Client: The target is small ubiquitin-related modifier from Byttnerioideae: MSSSLAKYLPNARVRITIKNQDGQEAYYQMKRTTPLRKLMNAHCSKYSFEPNTVAFLFDGRRLNEDETPEQVKMEDEEEIDCMIHQVGGYGVHSA

The starting antibody Fv, numbered sequentially along each chain, is: VH: QVQLQESGAELVRPGASVKLSCKASGYTITRNAMNWVKQRPGQGLEWIGNIRARSGDANYNQKFKDKATLTVDKSSNTAYIQLSSPTSEDSAVYYCTRLGVPSSYWGQGTTLTVSA VL: DIQLTQSPALMSASPGEKVTMTCSASSSVDFVYWYQQKPRSSPKPWIYLTSYLASGVPARFSGSGSGTSYSLTISSMEAEDAATYYCQQSETTPYTFGGGTKLELK

Predicted complex (target, then binder):
Amino acid sequence: MSSSLAKYLPNARVRITIKNQDGQEAYYQMKRTTPLRKLMNAHCSKYSFEPNTVAFLFDGRRLNEDETPEQVKMEDEEEIDCMIHQVGGYGVHSA
Amino acid sequence: QVQLQESGAELVRPGASVKLSCKASGYTITRNAMNWVKQRPGQGLEWIGNIRARSGDANYNQKFKDKATLTVDKSSNTAYIQLSSPTSEDSAVYYCTRLGVPSSYWGQGTTLTVSA
Amino acid sequence: DIQLTQSPALMSASPGEKVTMTCSASSSVDFVYWYQQKPRSSPKPWIYLTSYLASGVPARFSGSGSGTSYSLTISSMEAEDAATYYCQQSETTPYTFGGGTKLELK
């Protein structure tokens, strides 16, 4: 069976790296069918981020907490970017 | 340092299939999707599609689904676009790029000219 | 598909002038990305996530906006800022670019 069939298994899991703006990384594993809310909450807790001040991006698309890795077609060992998005762009630069 | 090195300029006759390449260095193309973008002379940018190297799954702009075929070779860290039945409308610069990320990288572009 | 409309298509500015260009989306998006392109060169990442400057981008550039309305501003025009600027969305496939704003030195 090809590896492409693994994403049809009900218990298939993915390894995910979340990268913060400062380059820090955290590593997670979850079922492809589980809502990303759990991952997002764990990451915010780990870094003491206010959940409503960050966005989680996959290939530049903002992830909704009710979406699953399967729904967004995330593959094993891919990356999510965690970024502050409420800054609004009025000349504020992270250093 | 990440680089995306694209193949050299191509001149083809109408209908002669052509395959363009994009070799990555400084990162592994199995991480997140590689994108292809078309730019006709004096025109804007059009997204053709992207591909995830681990599975080979491609996602196409419907405008290009019958024109372009995206593939990857993981062992050479290289992405490809093949253009079928080229016409003068396909004369353009073709870019490979990683879109939508803080560290977006673009190839230098490959100019394709389809002779009249 | 989400259509991005950039305005104006063409503009000029003298050194020291403030420049503002806009990008309107046909439906709401969370972020836009901006690219600078000079003749015979590939697009360069310029502003990501609406407001963050890419590495090496001068501080005179800024980005702002939300929903369907976004802008790129240069606080004081310099000669090297003459280029075409594109906005882009990755909210939904197909990913789309605006038609570009060509900024010329007056």

Consultant: All structures and binding effects here are computed rather than measured, and may be mistaken.

Client: VH Ala33 grazes target Asp59 and Glu78, and VL Asp30 forms a salt bridge with target Arg62. With VH Ala33Ser and VL Asp30Glu, does the binder become less sticky?

Consultant: No, it is predicted to be about equally sticky, so the start remains the working design. VH Ser33 hydrogen-bonds to target Asp59, while VL Glu30 makes no lasting contact. Gain and loss may cancel.

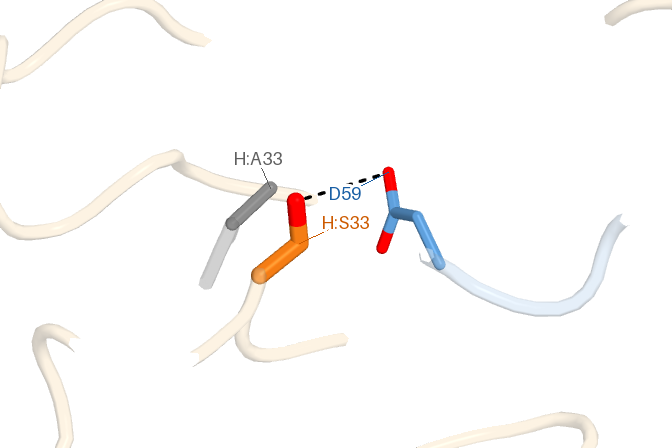
VH Ala33Ser beside target Asp59, with the old side chain gray, the new orange and the target blue. The close-ups each come from a single predicted structure, whose polar contacts are dashed; the text follows the consensus of the predictions, so the two can differ.

Client: VH Arg31 pairs with target Glu79. How would VH Arg31Ser, together with VL Asp30Glu, change the interaction?

Consultant: It would be expected to weaken it. VH Ser31 touches target Glu79 and bonds to its backbone, but both mutated positions lose their salt bridges, probably without enough compensation.

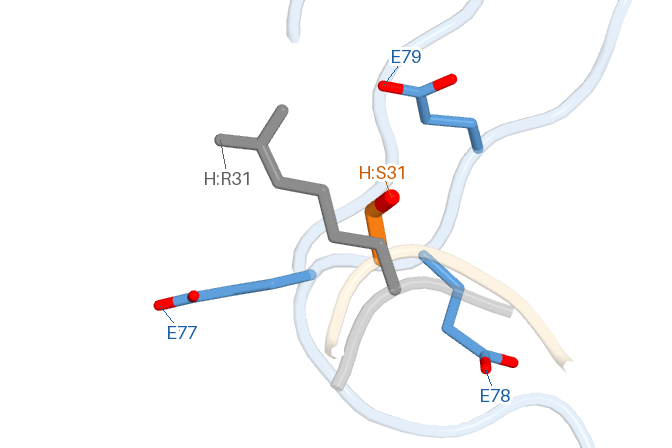
VH Arg31Ser with target Glu77, Glu78 and Glu79.

Client: VH Asn32 bonds to the backbone of target Glu79, while VH Arg54 engages target Asp76 and Glu77. Does VH Asn32Asp with VH Arg54Lys improve on the working design?

Consultant: No, predicted binding declines sharply, and no reliable pose emerges. Aspartate may repel this acidic stretch, and lysine may not reproduce arginine's bonds, but their effects can't be separated.

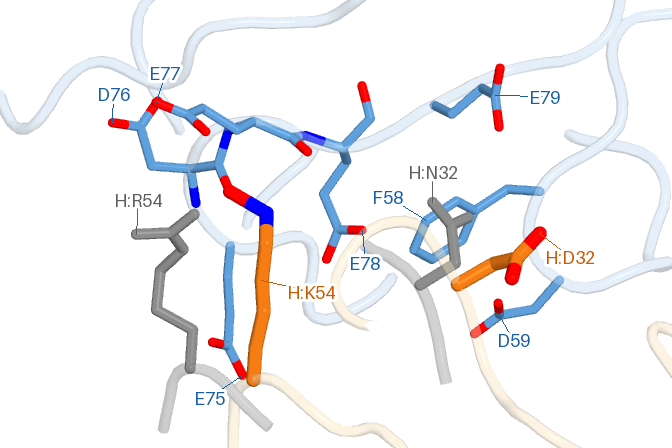
VH Asn32Asp and Arg54Lys with target Asp59 and Glu75 through Glu79.

Client: VL Leu49 rests against target Leu57 and Met83. Tell me if VL Leu49Arg compromises binding.

Consultant: Yes, modelled binding is severely compromised, with no convincing placement. A long, charged side chain probably suits this hydrophobic patch poorly.

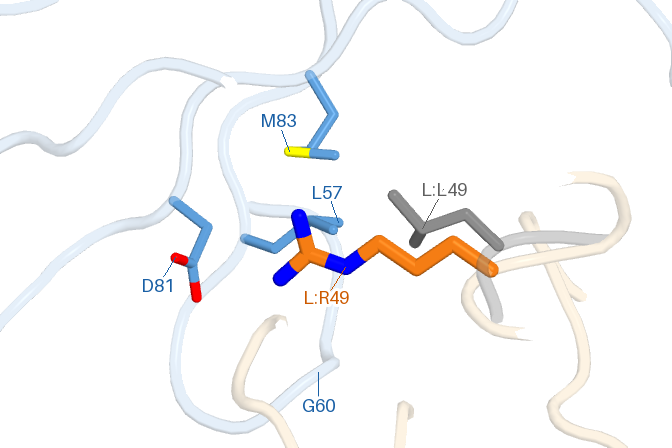
VL Leu49Arg laid onto the earlier pose, with target Leu57, Asp81 and Met83.

Client: VH Arg52 forms salt bridges with target Asp59 and Glu78 and leans on target Phe58 and Glu75. Is the VH Arg52Glu design less sticky?

Consultant: Yes, it is predicted to be less sticky. VH Glu52 lies near target Asp59, the pose shifts, and VH Arg31 loses its salt bridge. Repulsion between the acids is a likely contributor.

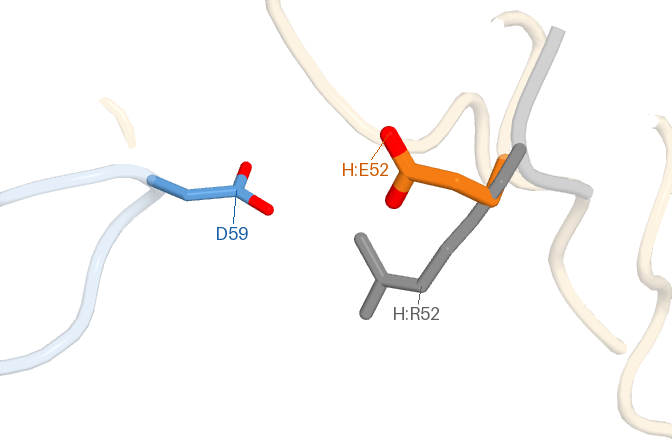
VH Arg52Glu near target Asp59, with the old binder laid onto the new pose.

Client: How would VH Arg52Ser, replacing that same bridging arginine, change the interaction?

Consultant: It would weaken it greatly, according to the prediction, leaving the pose uncertain. Serine presumably gives up the arginine's contacts without gaining anything in return.

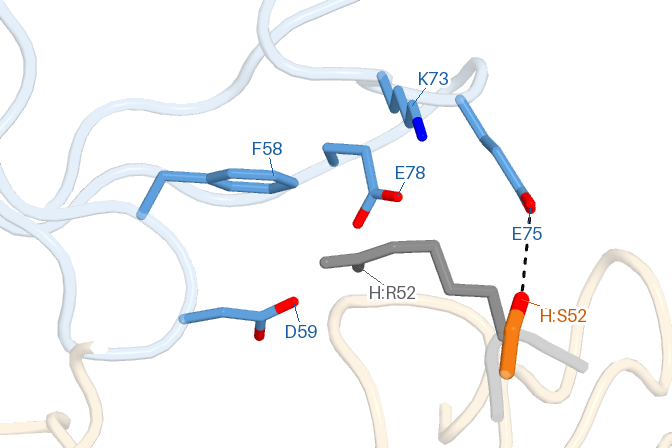
VH Arg52Ser with target Phe58, Asp59, Glu75 and Glu78.

Client: VH Asn32Tyr replaces the asparagine bonded to the backbone of target Glu79. Has binding improved over the working design?

Consultant: No, computed binding falls steeply. VH Tyr32 bonds to target Glu79 and new hydrogen bonds appear elsewhere, but the salt bridges from VH Arg52 to target Asp59 and VH Arg98 to target Glu79 disappear. The bulky ring may disturb its neighbors.

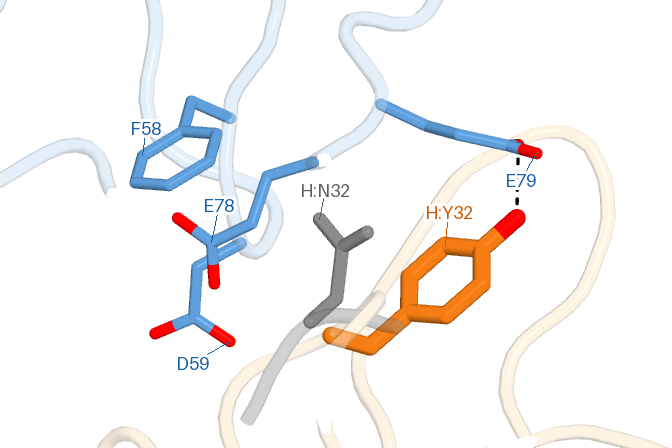
VH Asn32Tyr with target Phe58, Asp59, Glu78 and Glu79.

Client: VH Gly100 just brushes target Gly60. Does VH Gly100Asp compromise binding?

Consultant: Yes, heavily in the prediction, which finds no dependable pose. The added acid is probably unwelcome so near target Asp59 and Asp81.

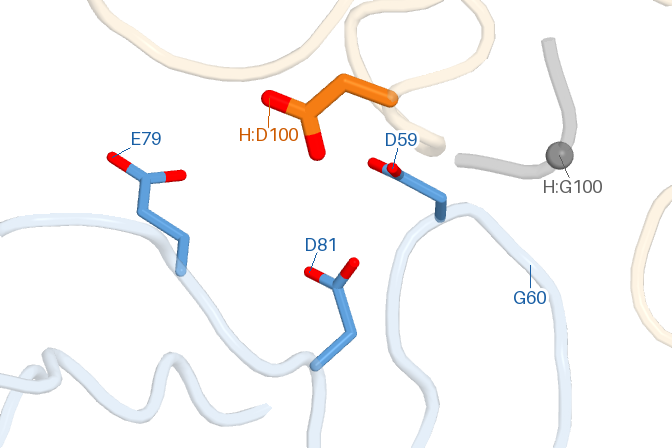
VH Gly100Asp laid onto the earlier pose, with target Asp59, Gly60, Glu79 and Asp81.

Client: VH Arg52 still bridges target Asp59 and Glu78, and VL Glu91 skims target Arg61. With VH Arg52Gly and VL Glu91Lys, is the binder less sticky?

Consultant: No, it is predicted to be stickier, and both mutations enter the working design. Neither new residue makes much contact. However, VH Asn35 and VH Asn50 now hydrogen-bond to target Asp59, and the VH Arg54 backbone to target Glu75, although VH Arg98 loses its salt bridge. Glycine may let the loop settle as serine cannot, and lysine may suit the acidic target, but neither can be credited alone.

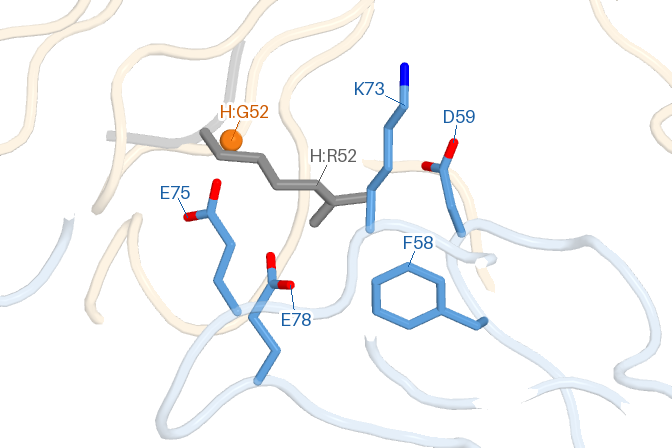
VH Arg52Gly with target Phe58, Asp59, Glu75 and Glu78.

Client: VH Ser103 has no persistent contact with the target. How would VH Ser103Tyr change the interaction?

Consultant: It would be expected to weaken it. The tyrosine touches target Gln21 and bonds to its backbone, and VH Arg98 regains its salt bridge, while VH Asn59 loses a bond to target Lys73. These contacts don't clearly explain the decline.

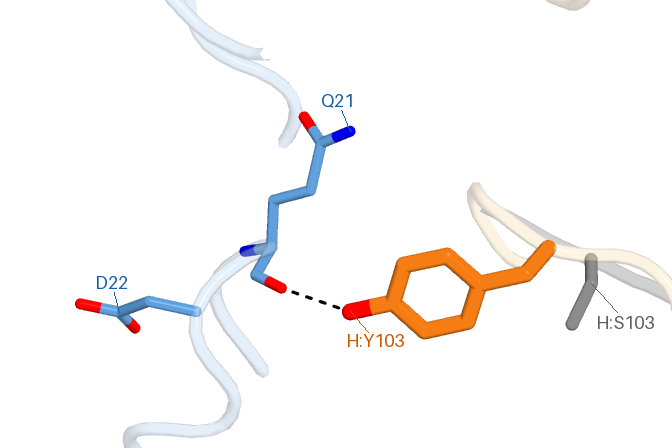
VH Ser103Tyr with target Gln21 and Asp22.

Client: VH Arg54 grips target Glu75, Asp76 and Glu77, and VH Ser55 hydrogen-bonds to that same Glu75. Does VH Arg54Lys with VH Ser55Lys bind better than the working design?

Consultant: No, predicted binding drops greatly, with no trustworthy pose. This acidic loop seems to need particular hydrogen-bond geometry beyond positive charge, though either mutation could be responsible.

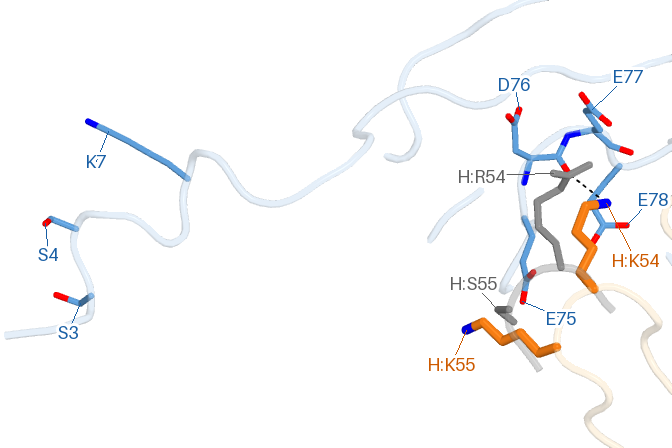
VH Arg54Lys and Ser55Lys with target Lys7 and Glu75 through Glu78.

Client: VH Gly52 scarcely reaches target Glu75. Tell me if VH Gly52Asp compromises binding.

Consultant: Yes, modelled binding suffers badly. The binder sits differently, and the aspartate finds no stable partner. As with glutamate here, the target's nearby acids probably repel it.

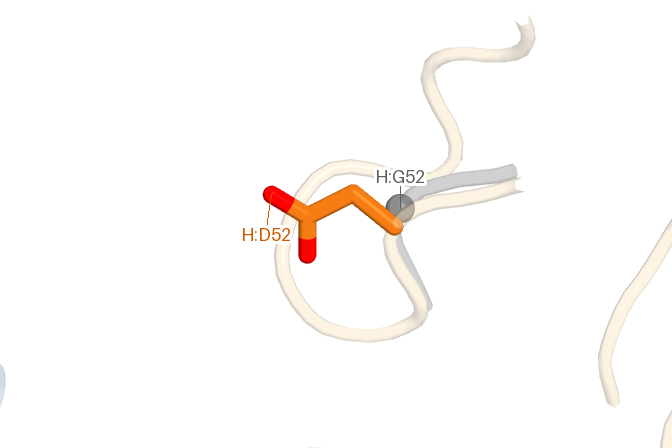
VH Gly52Asp, with the old binder laid onto the new pose.

Client: VH Thr30 lightly touches target Asp76, Glu77 and Glu78. Does VH Thr30Ile make the binder less sticky?

Consultant: Yes, less sticky in the prediction. Isoleucine holds no contact, and VH Val101 comes away from target Leu57 and Met83. A polar residue may suit this acidic edge better, though the distant loss is unexplained.

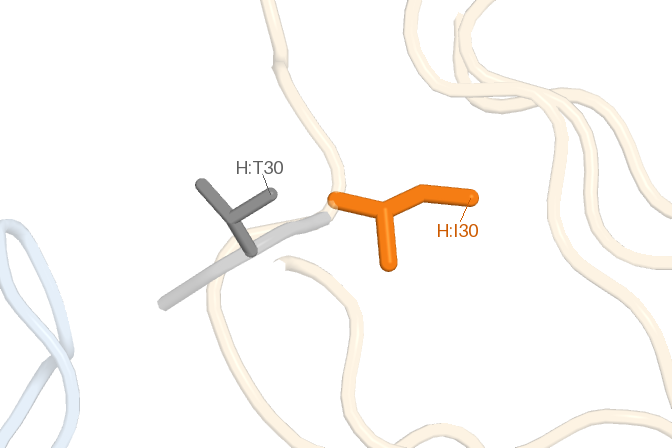
VH Thr30Ile, with the old binder laid onto the new pose.

Client: VH Asn35 hydrogen-bonds to target Asp59. How would VH Asn35Asp change the interaction?

Consultant: It would greatly weaken the computed interaction. The bond vanishes and the binder adopts another pose. Asparagine's amide can donate a hydrogen bond to a carboxylate, whereas the similarly shaped aspartate likely repels it.

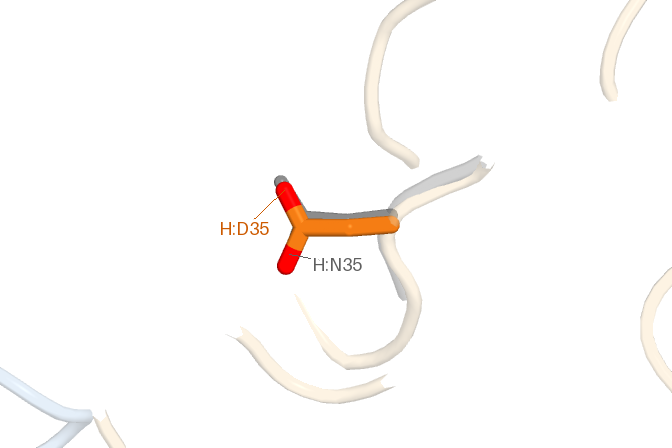
VH Asn35Asp, with the old binder laid onto the new pose.

Client: VH Val101 nestles against target Leu57, Asp81 and Met83. Does VH Val101Lys improve on the working design?

Consultant: No, predicted binding declines sharply. Lysine forms salt bridges with target Glu79 and Asp81, but the pose shifts and VH Asn35 and VH Asn50 release target Asp59. The new charge pairs apparently can't replace those bonds and valine's hydrophobic fit.

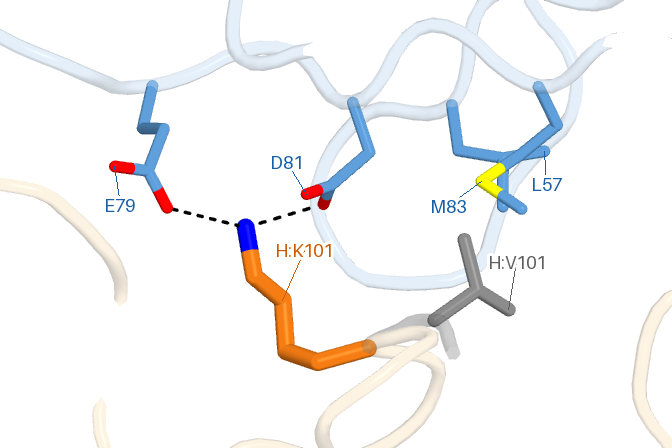
VH Val101Lys with target Leu57, Glu79, Asp81 and Met83.

Client: VH Gly100 now makes glancing contact with target Gly60 and Asp81. Does VH Gly100Ser compromise binding?

Consultant: It doesn't; it is predicted to strengthen it, and joins the working design. Serine itself only grazes target Asp81, but VH Leu99 gains a backbone-to-backbone bond with target Gly60. VH Arg98 pairs with target Glu79 again, despite nearing the positive target Lys19. A small, neutral side chain may steady the loop without aspartate's charge penalty.

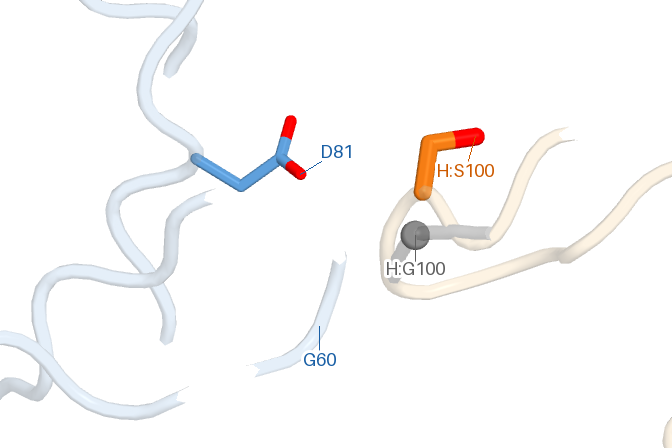
VH Gly100Ser with target Gly60 and Asp81.

Client: Which design is best overall?

Consultant: The one carrying VH Arg52Gly, VH Gly100Ser and VL Glu91Lys, which has a confidently modelled interface and is predicted to bind far better than the start: VH: QVQLQESGAELVRPGASVKLSCKASGYTITRNAMNWVKQRPGQGLEWIGNIGARSGDANYNQKFKDKATLTVDKSSNTAYIQLSSPTSEDSAVYYCTRLSVPSSYWGQGTTLTVSA VL: DIQLTQSPALMSASPGEKVTMTCSASSSVDFVYWYQQKPRSSPKPWIYLTSYLASGVPARFSGSGSGTSYSLTISSMEAEDAATYYCQQSKTTPYTFGGGTKLELK

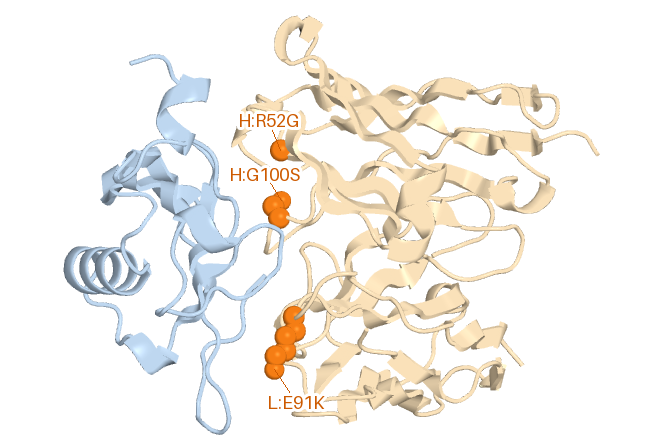
The final complex, with the target pale blue, the binder pale orange and the mutated side chains as orange spheres.

Client: What does this target want from a binder?

Consultant: The predictions favor well-placed hydrogen-bond donors and arginines facing its acids. The amides of VH Asn35 and VH Asn50, along with VL Tyr95, bond to target Asp59. VH Arg54 and VH Ser55 hold the target loop from Glu75 to Glu77, while VH Arg31 and VH Arg98 pair with target Glu79.

They also favor nonpolar cover for target Leu57 and Met83, supplied by VH Val101, VH Pro102, VL Phe31, VL Tyr48 and VL Leu49. Small residues help selectively: serine at VH 100, and glycine at VH 52 when accompanied by VL Lys91, though serine alone at VH 52 fares poorly.

They argue against acids at VH 35, 52 and 100, tyrosine at VH 32 or 103, and isoleucine at VH 30. Positive charge is no general remedy either: designs that put it on the hydrophobic patch, or include lysine at VH 54, are predicted to bind far worse.